# An antibody Fv against a CARD domain-containing protein from Oryzias melastigma

The target, possibly a single domain of the protein: MKDHEQQNSSLHTEKLRRKRLAFIEKVSHPTLNTLLLKMCQCGVITSSEEENIRAENHRSERARLLWDTVTNKGASSILIEKLKDEDEFCFEYLILNCSQF

The starting Fv: VH: DVQLQESGPSLVKPSQTLSLTCSVTGDSVTSRGWSWIRKFPGNRLEYMGYVSPSGRTYYNPSLKSRISITRDTSKNQYYLDLNSVTTEDTATYYCANFSGRYWGQGTLVTVSA VL: DIVLTQSPATLSVTPGNSVSLSCRASQSVGLFLHWYQQKSHESPRLLIKAASRLMSGIPSRFSGSGSGTDFTLSINSVETEDFGMYFCQQSYMRIATFGGGTKLEIK

Structure prediction before any mutation:
Amino acid sequence: MKDHEQQNSSLHTEKLRRKRLAFIEKVSHPTLNTLLLKMCQCGVITSSEEENIRAENHRSERARLLWDTVTNKGASSILIEKLKDEDEFCFEYLILNCSQF
Amino acid sequence: DVQLQESGPSLVKPSQTLSLTCSVTGDSVTSRGWSWIRKFPGNRLEYMGYVSPSGRTYYNPSLKSRISITRDTSKNQYYLDLNSVTTEDTATYYCANFSGRYWGQGTLVTVSA
Amino acid sequence: DIVLTQSPATLSVTPGNSVSLSCRASQSVGLFLHWYQQKSHESPRLLIKAASRLMSGIPSRFSGSGSGTDFTLSINSVETEDFGMYFCQQSYMRIATFGGGTKLEIK
Repeated sequence: MKDHEQQNSSLHTEKLRRKRLAFIEKVSHPTLNTLLLKMCQCGVITSSEEENIRAENHRSERARLLWDTVTNKGASSILIEKLKDEDEFCFEYLILNCSQF
Repeated sequence: DVQLQESGPSLVKPSQTLSLTCSVTGDSVTSRGWSWIRKFPGNRLEYMGYVSPSGRTYYNPSLKSRISITRDTSKNQYYLDLNSVTTEDTATYYCANFSGRYWGQGTLVTVSA
Repeated sequence: DIVLTQSPATLSVTPGNSVSLSCRASQSVGLFLHWYQQKSHESPRLLIKAASRLMSGIPSRFSGSGSGTDFTLSINSVETEDFGMYFCQQSYMRIATFGGGTKLEIK
């Protein structure tokens, strides 16, 4: 008999992976800069982390680093909420891309 | 629930700025993204741009040098300014929320000498 | 730019019969294709979100299918209030584009 907790955890992990891919694909450079600022203002990331992420010049790499840094702290919901405020296009893309599960 | 209403002139002269207002009721103008869409004679729709809840704007590249979308939070309104209009800008103009669930009734704007 | 091509341009149908409306995208839009109805002197009305999600308040005789480049809006047992224009819209790109529309009219 399969473990429902393992199945639910695997589904949650796959939804996060799809959100990550959607974020990296669609987020704009100006939106990334604003999200960086807000994540630091909210105390999710440190000033040192903000500096390191901002130092990455390629849009997709900066997006990946921001997402991974925030997600490693368990704060992806805060990032997604702020993304909705900055760019509803990118937010809807994330949500619709995950609706398959 | 949420209601949108366009207002503004129905006739604009070429080379002038087309200015429209969308009044929002049932929700705050800062709680959602808001769009302007227009429908040309012949039933062709064009997405013009939107403003996000934070106030960041995104414009159709074909209009980028001419279009401005702004908001007034105290009046709960958002606006369209389209500069340097020509007769090709004659269309019915709609305000809508970003997701397309709520639309205004539309307002016909004719650009004519 | 993503071009959406709707066919047919006009579709004549006797009420009670079923119809399908086509929308083809010039490149893949995944599931980010939406359907609107616009009746004479009315605003567009969102029917279907993300290819197949029926919006609240839309009759169940409407359905959507497809992904990628080929999409279909189906109306089972067309009613007199269904006549009007139908548009597809993509939201795969930040600035959306619309199809040219299909006019559904009484036969």

The site was largely helical and centred on an acidic run of the target, D85, E86, D87 and E88. Beyond it lay F89, E92, Y93 and L96, while a separate segment contributed K26, S28 and P30. The heavy chain met the acidic run, mostly through CDR-H2, and laid its F98 against target E88, F89 and E92. The light chain covered the surface around target K26, Y93 and L96, with light-chain R94 and K49 forming salt bridges to target D87 and E92, respectively.

All structures and effects on binding described here were computed, not measured. Residues are numbered sequentially along each chain, and each design was compared with its parent, the best design up to that point.

## The rim of the site

The first design, heavy-chain S54R/S99N with light-chain F32W, ranked far worse than the start. Heavy-chain S54 had hydrogen-bonded to target D85 and E86, heavy-chain S99 had grazed target E92, and light-chain F32 had rested on target Y93, L96 and N97. Larger side chains may have crowded these spots, but no reliable pose emerged to show it.

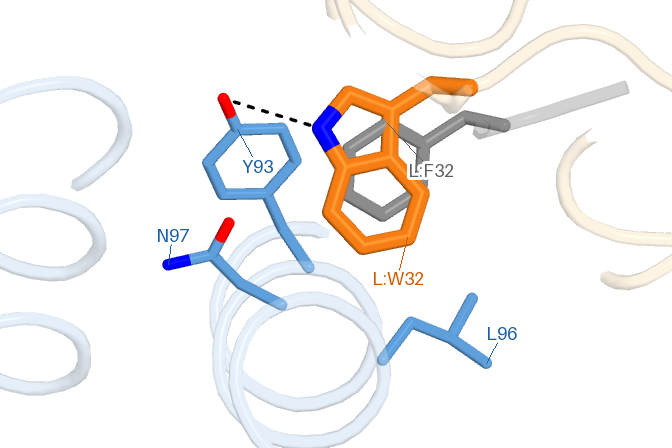
Light-chain F32W, with the old side chain in gray, the new one in orange, and target Y93, L96 and N97 in blue. Here and below, any dashes link polar atoms that lie close in one sampled model; the text counts only contacts that most of the models share.

Light-chain L31N/Y92L/M93W also ranked far worse. Light-chain Y92 had hydrogen-bonded to target E25 and lain against K26 and Y93, while light-chain L31 met target Q100 and light-chain M93 made only glancing contact. Leucine lacks tyrosine's hydroxyl, a plausible cost, although the new binding mode was uncertain.

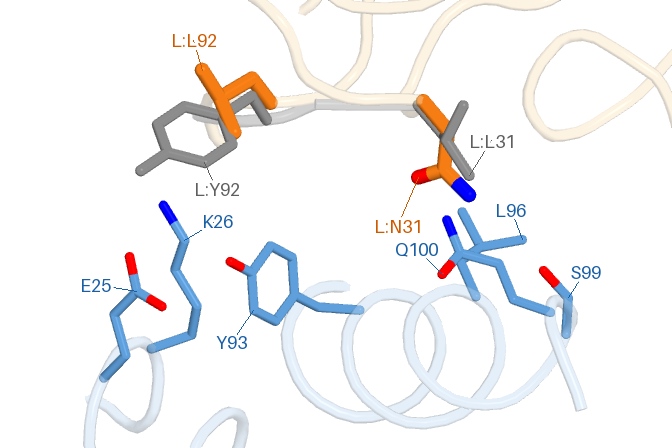
Light-chain Y92L and L31N near target E25, K26, Y93 and Q100.

Heavy-chain R56K with light-chain L31S/R53Q ranked far worse too, and could not be placed with confidence. Heavy-chain R56 had spanned target P30, T34 and E86, and light-chain R53 had hydrogen-bonded to target S99. Lysine kept the charge but not arginine's reach, and the light-chain swaps may have loosened the edge at target S99 and Q100.

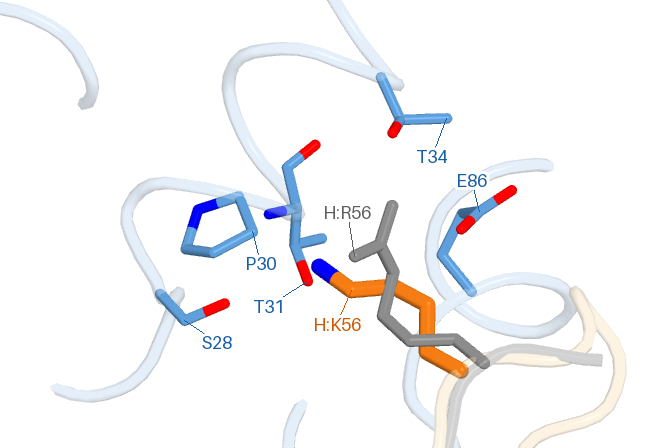
Heavy-chain R56K, laid onto the parent's pose, near target P30, T34 and E86.

Combining heavy-chain S99T with light-chain F32W/Y92E gave a design that ranked far worse. Both light-chain rings that had leaned on target Y93 changed at once, whereas the heavy-chain serine had hardly engaged. I suspect disturbed packing around that tyrosine, but the model was too uncertain to confirm it.

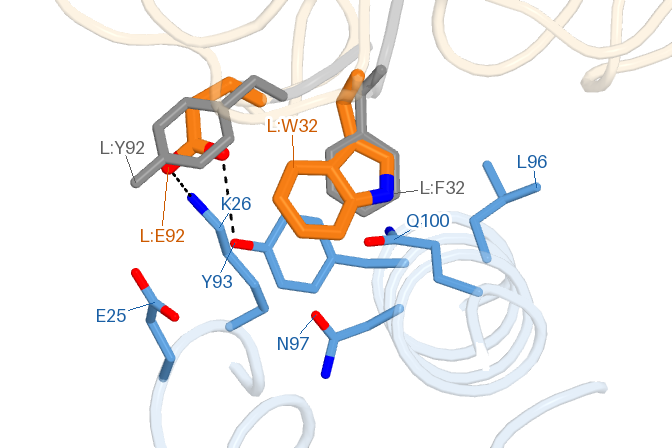
Light-chain Y92E and F32W beside target E25, K26, Y93 and L96.

## The acidic run

Heavy-chain G33Y/Y50L with light-chain S91M ranked far worse, leaving no dependable pose. The backbone of heavy-chain G33 had bonded to target E88, and heavy-chain Y50 to target D87. So close a backbone approach probably left little room for tyrosine, and methionine added bulk where light-chain S91 had brushed target F89.

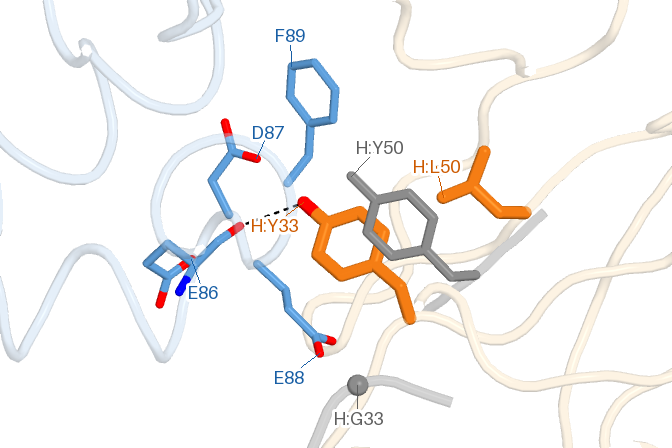
Heavy-chain G33Y and Y50L facing target D87, E88 and F89.

With heavy-chain S52N/F98M/S99L, the design again ranked far worse. Heavy-chain S52 had hydrogen-bonded to the target backbone at D85 and E86, and heavy-chain F98 had covered target E88, F89 and E92. Flexible methionine may have been a poor substitute for that flat ring, though the new contacts could not be established.

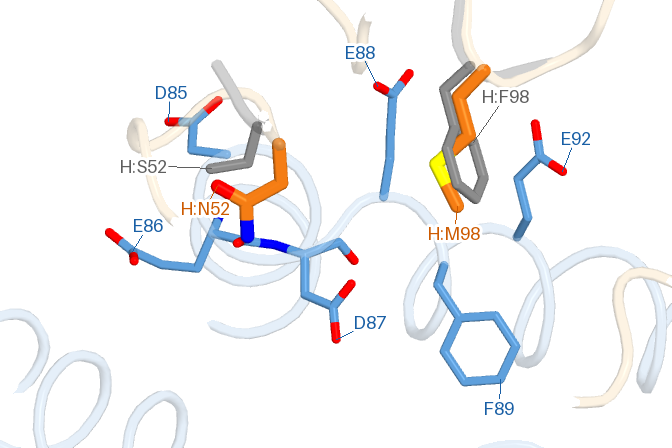
Heavy-chain S52N and F98M, laid onto the parent's pose, by target D85, E86, E88 and F89.

Heavy-chain P53N/S54Y/S99H ranked worse. The asparagine bonded to the backbone of target D85, where proline had only packed, and the histidine reached target E88 and E92. However, the tyrosine merely leaned on target E86, giving up serine's hydrogen bonds, and heavy-chain Y50, S52 and Y58 also lost bonds to the acidic run. Those losses apparently outweighed the gains.

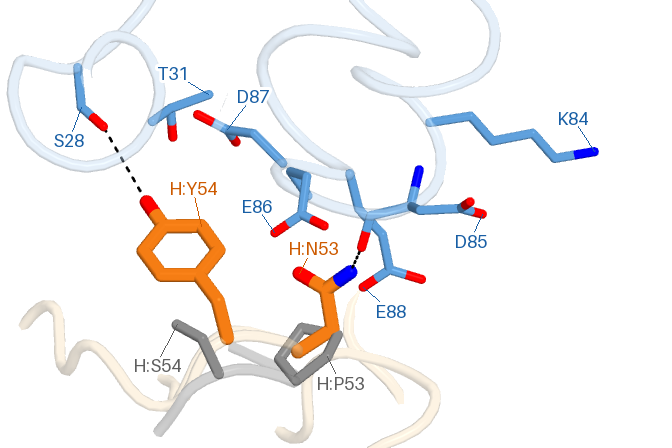
Heavy-chain S54Y and P53N near target D85 and E86, with the parent laid onto the new pose.

Heavy-chain S52G/S99R ranked better and became the parent. Where serine had scarcely reached target E92, heavy-chain R99 formed a salt bridge with target E88 and lay along F91 and E92. Glycine gave up the contacts of heavy-chain S52, and heavy-chain Y50, S54 and Y58 lost hydrogen bonds. A long cation suits this acidic surface, making arginine the likelier source of the gain, but neither swap was tested alone.

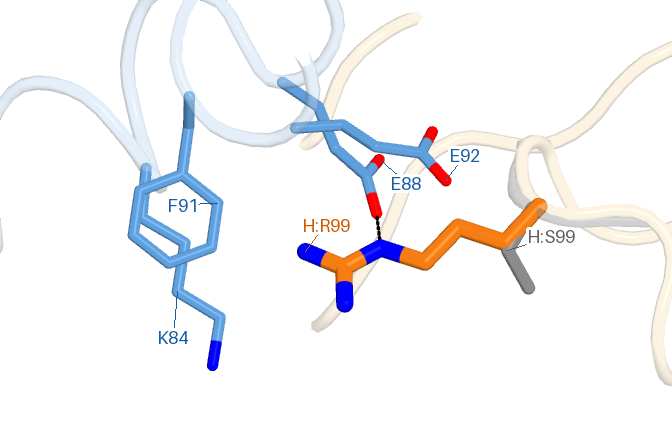
Heavy-chain S99R among target K84, E88, F91 and E92.

Against this parent, heavy-chain R32L/P53R with light-chain R94M ranked worse. Heavy-chain position 32 stayed marginal, while heavy-chain R53 gained a salt bridge to target D85 but approached the like charge of K84. The methionine still touched target F89 but could not pair with D87. Heavy-chain G33 and S54 lost backbone bonds, and heavy-chain R99 its bridge to target E88, so the damage seemed widely spread.

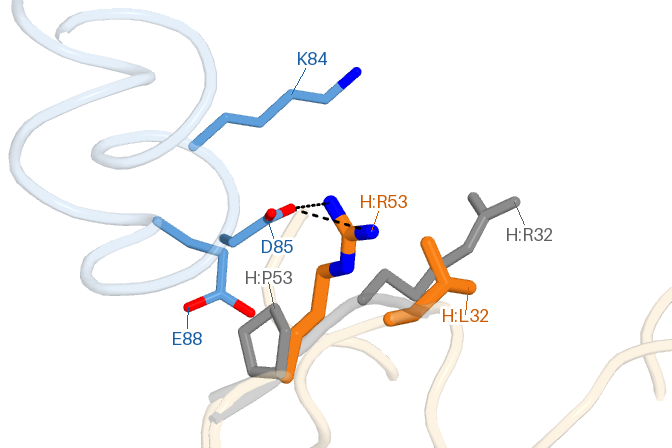
Heavy-chain P53R and R32L near target K84, D85 and E88.

## The surface around target F89 and Y93

Light-chain L31N/F32T/Y92D ranked better, and these swaps were carried forward. The aspartate gave up tyrosine's bond to target E25 but kept the backbone bond to K26, adding a salt bridge to that lysine and a hydrogen bond to target Y93. The asparagine bonded to the backbone of target L96 while still touching Q100, and the threonine retained packing only on target Y93. Together, smaller polar residues appeared to suit this edge better than the bulky originals.

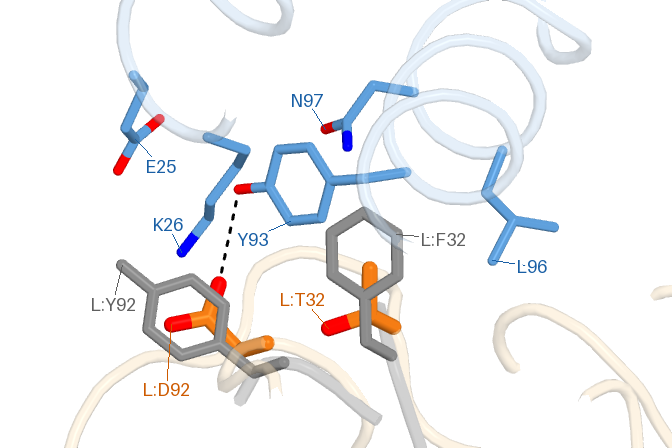
Light-chain Y92D and F32T beside target K26, Y93 and L96.

Heavy-chain R32K/R99H ranked worse than the new parent. The lysine, like the arginine before it, only skimmed target E88. Histidine hydrogen-bonded to target E92 but lost the salt bridge to E88 and the contact with F91, suggesting that heavy-chain position 99 benefited from length and a full positive charge.

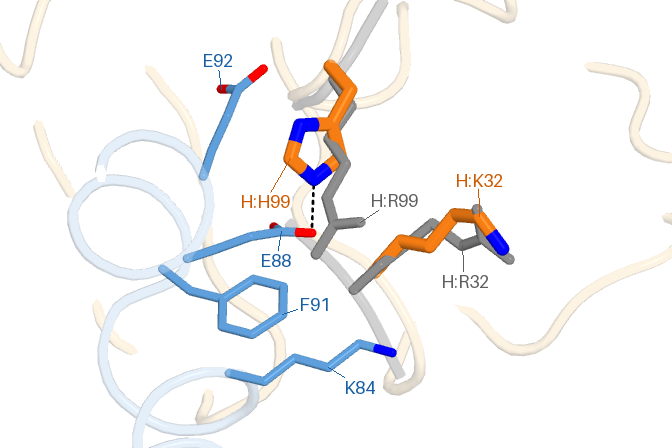
Heavy-chain R99H and R32K near target E88, F91 and E92.

Pairing heavy-chain S54Y with light-chain R94Y ranked far worse. Light-chain R94 had tied the target's two segments together, bonding to the K26 backbone, pairing with D87 and resting on F89. Tyrosine could not supply that charge, and a ring at heavy-chain position 54 may have disturbed the backbone bond to target D85. No trustworthy pose was available to check either idea.

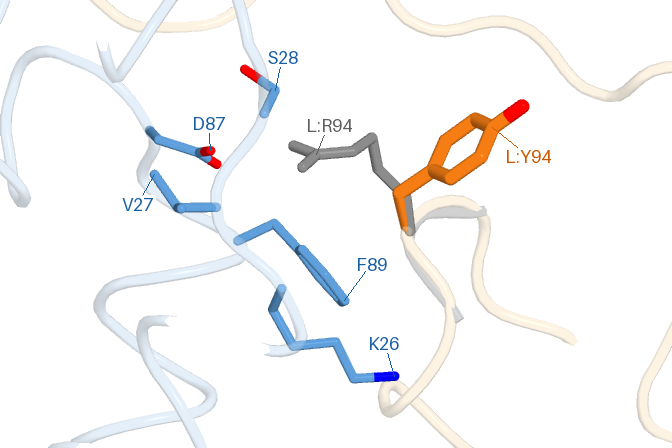
Light-chain R94Y, laid onto the parent's pose, by target K26, D87 and F89.

Light-chain S91L/R94N likewise ranked far worse, with its placement unresolved. Asparagine is neutral and was probably too short to span target K26 and D87 as arginine had. Leucine may also have crowded the spot where serine had lightly touched target F89, Y93 and L96.

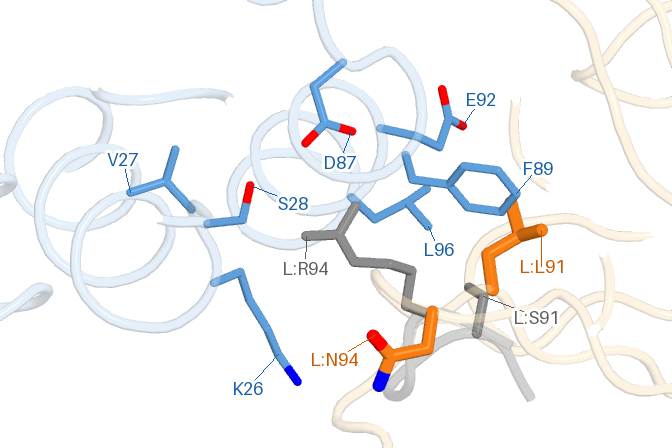
Light-chain R94N and S91L near target K26, D87, F89 and L96.

## CDR-H2 and the neighbouring loops

Heavy-chain P53R/R56Y/T57A ranked better and took over as parent. Heavy-chain R53 kept proline's packing on target D85, added a salt bridge to it, and hydrogen-bonded to the K84 backbone and, through its own backbone, to E88. The tyrosine stayed on target P30 without arginine's bond to T34, and the alanine made no lasting contact. Heavy-chain Y58 picked up target S28, while heavy-chain S54 lost its backbone bond to target D85. Heavy-chain P53R had earlier ranked worse alongside heavy-chain R32L and light-chain R94M, so its context seemed to matter.

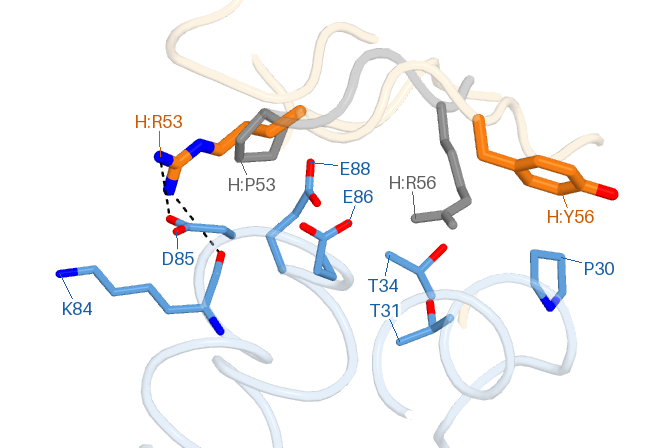
Heavy-chain P53R and R56Y near target P30, K84, D85 and E88.

Heavy-chain Y56E with light-chain S91D/R94Y ranked far worse. It removed the ring on target P30 and the arginine paired with target D87, and brought new carboxylates toward an acidic site. Repulsion is a reasonable guess, since the complex could not be modelled reliably.

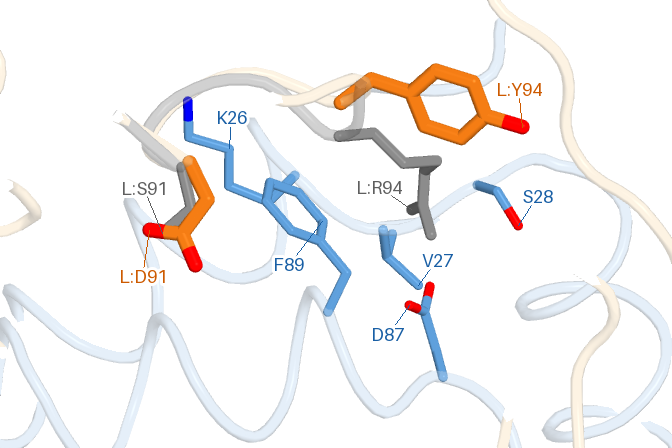
Light-chain R94Y and S91D, laid onto the parent's pose, by target K26, D87 and F89.

The design carrying heavy-chain Y50L and light-chain V29L/R53W ranked worse. The old side chains had only brushed the target, and their replacements made no steady contact. The cost may have been indirect: despite some new packing, heavy-chain R53 lost its backbone bond to target E88, and light-chain N31 its bond to target L96.

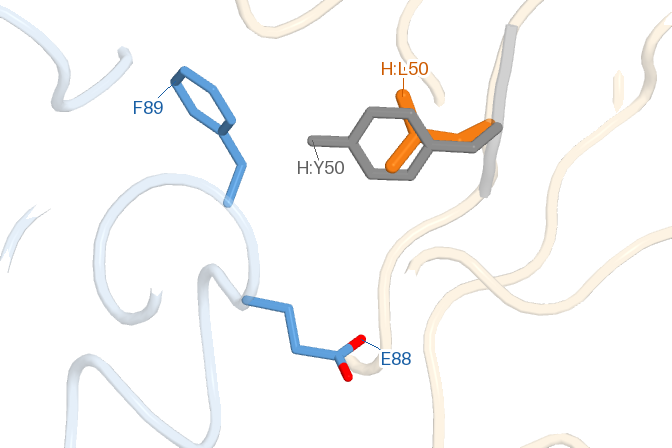
Heavy-chain Y50L beside target E88 and F89.

Heavy-chain Y56R/R99F also ranked worse. The restored arginine still met target P30, and phenylalanine still lay on target E92, but without the salt bridge that heavy-chain R99 made there in this parent. Heavy-chain R53 also lost its bond to target K84, and heavy-chain Y58 its packing on target S28. As with histidine, packing alone seemed unable to replace the charge.

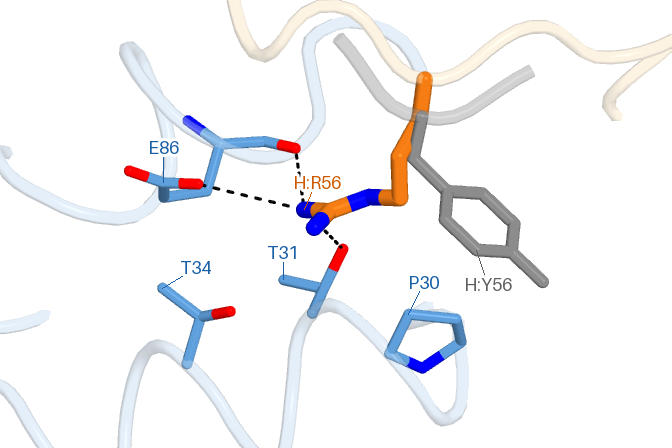
Heavy-chain Y56R near target P30, T31, T34 and E86.

Heavy-chain G33M with light-chain V29I/R94V ranked far worse and gave no credible pose. Light-chain V29 had been peripheral, but valine could not reproduce the bonds from light-chain R94 to target K26 and D87. Methionine may also have obstructed the approach of the heavy-chain backbone to target E88.

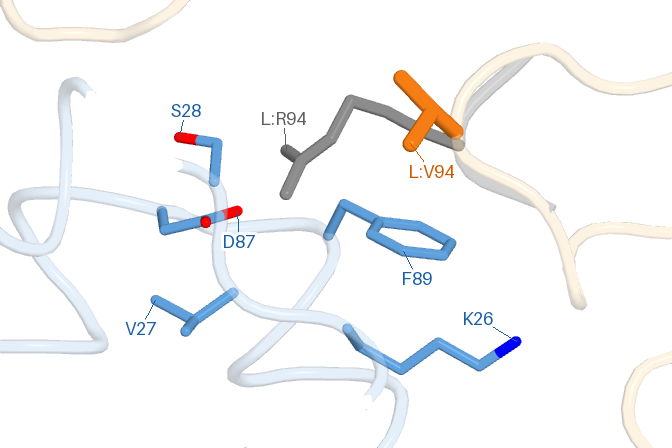
Light-chain R94V, laid onto the parent's pose, by target K26, D87 and F89.

## The whole interface

The best design carried heavy-chain S52G/P53R/R56Y/T57A/S99R and light-chain L31N/F32T/Y92D. It ranked far better than the start, and its interface was predicted with confidence.

Its sequence: VH: DVQLQESGPSLVKPSQTLSLTCSVTGDSVTSRGWSWIRKFPGNRLEYMGYVGRSGYAYYNPSLKSRISITRDTSKNQYYLDLNSVTTEDTATYYCANFRGRYWGQGTLVTVSA VL: DIVLTQSPATLSVTPGNSVSLSCRASQSVGNTLHWYQQKSHESPRLLIKAASRLMSGIPSRFSGSGSGTDFTLSINSVETEDFGMYFCQQSDMRIATFGGGTKLEIK

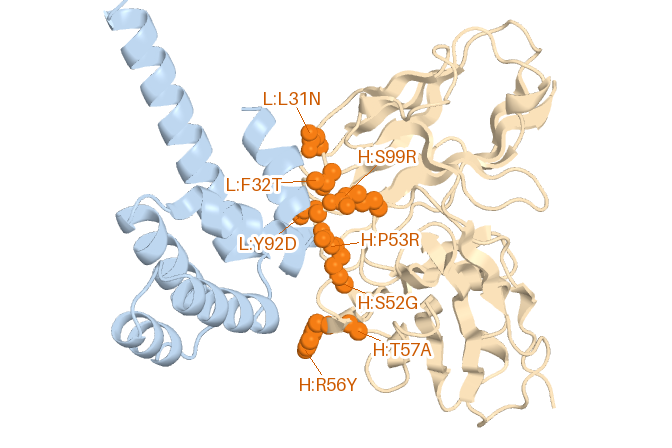
The final complex, with the target in pale blue, the binder in pale orange and the side chains that differ from the start as orange spheres.

The predictions favored arginines facing the target's acids: heavy-chain R53 at D85, heavy-chain R99 at E88 or E92, and light-chain R94 at D87, supported by light-chain K49 at E92. Along the edge formed by target K26, Y93 and L96, they favored the small polar set of light-chain D92, T32 and N31. Aromatic packing came from heavy-chain F98 on target E88 and F89, and from heavy-chain Y56 and Y58 on target P30 and S28.

Because swaps always came in groups, preferences at single positions remain inferences. Still, every design that replaced light-chain R94 or heavy-chain R99 ranked below its parent, as did every one that enlarged heavy-chain G33 or S54, or light-chain F32 or S91. For predicted binding, the pattern favored keeping those positions from growing and avoiding any loss of the long positive side chains that paired with the target's acids in the best design.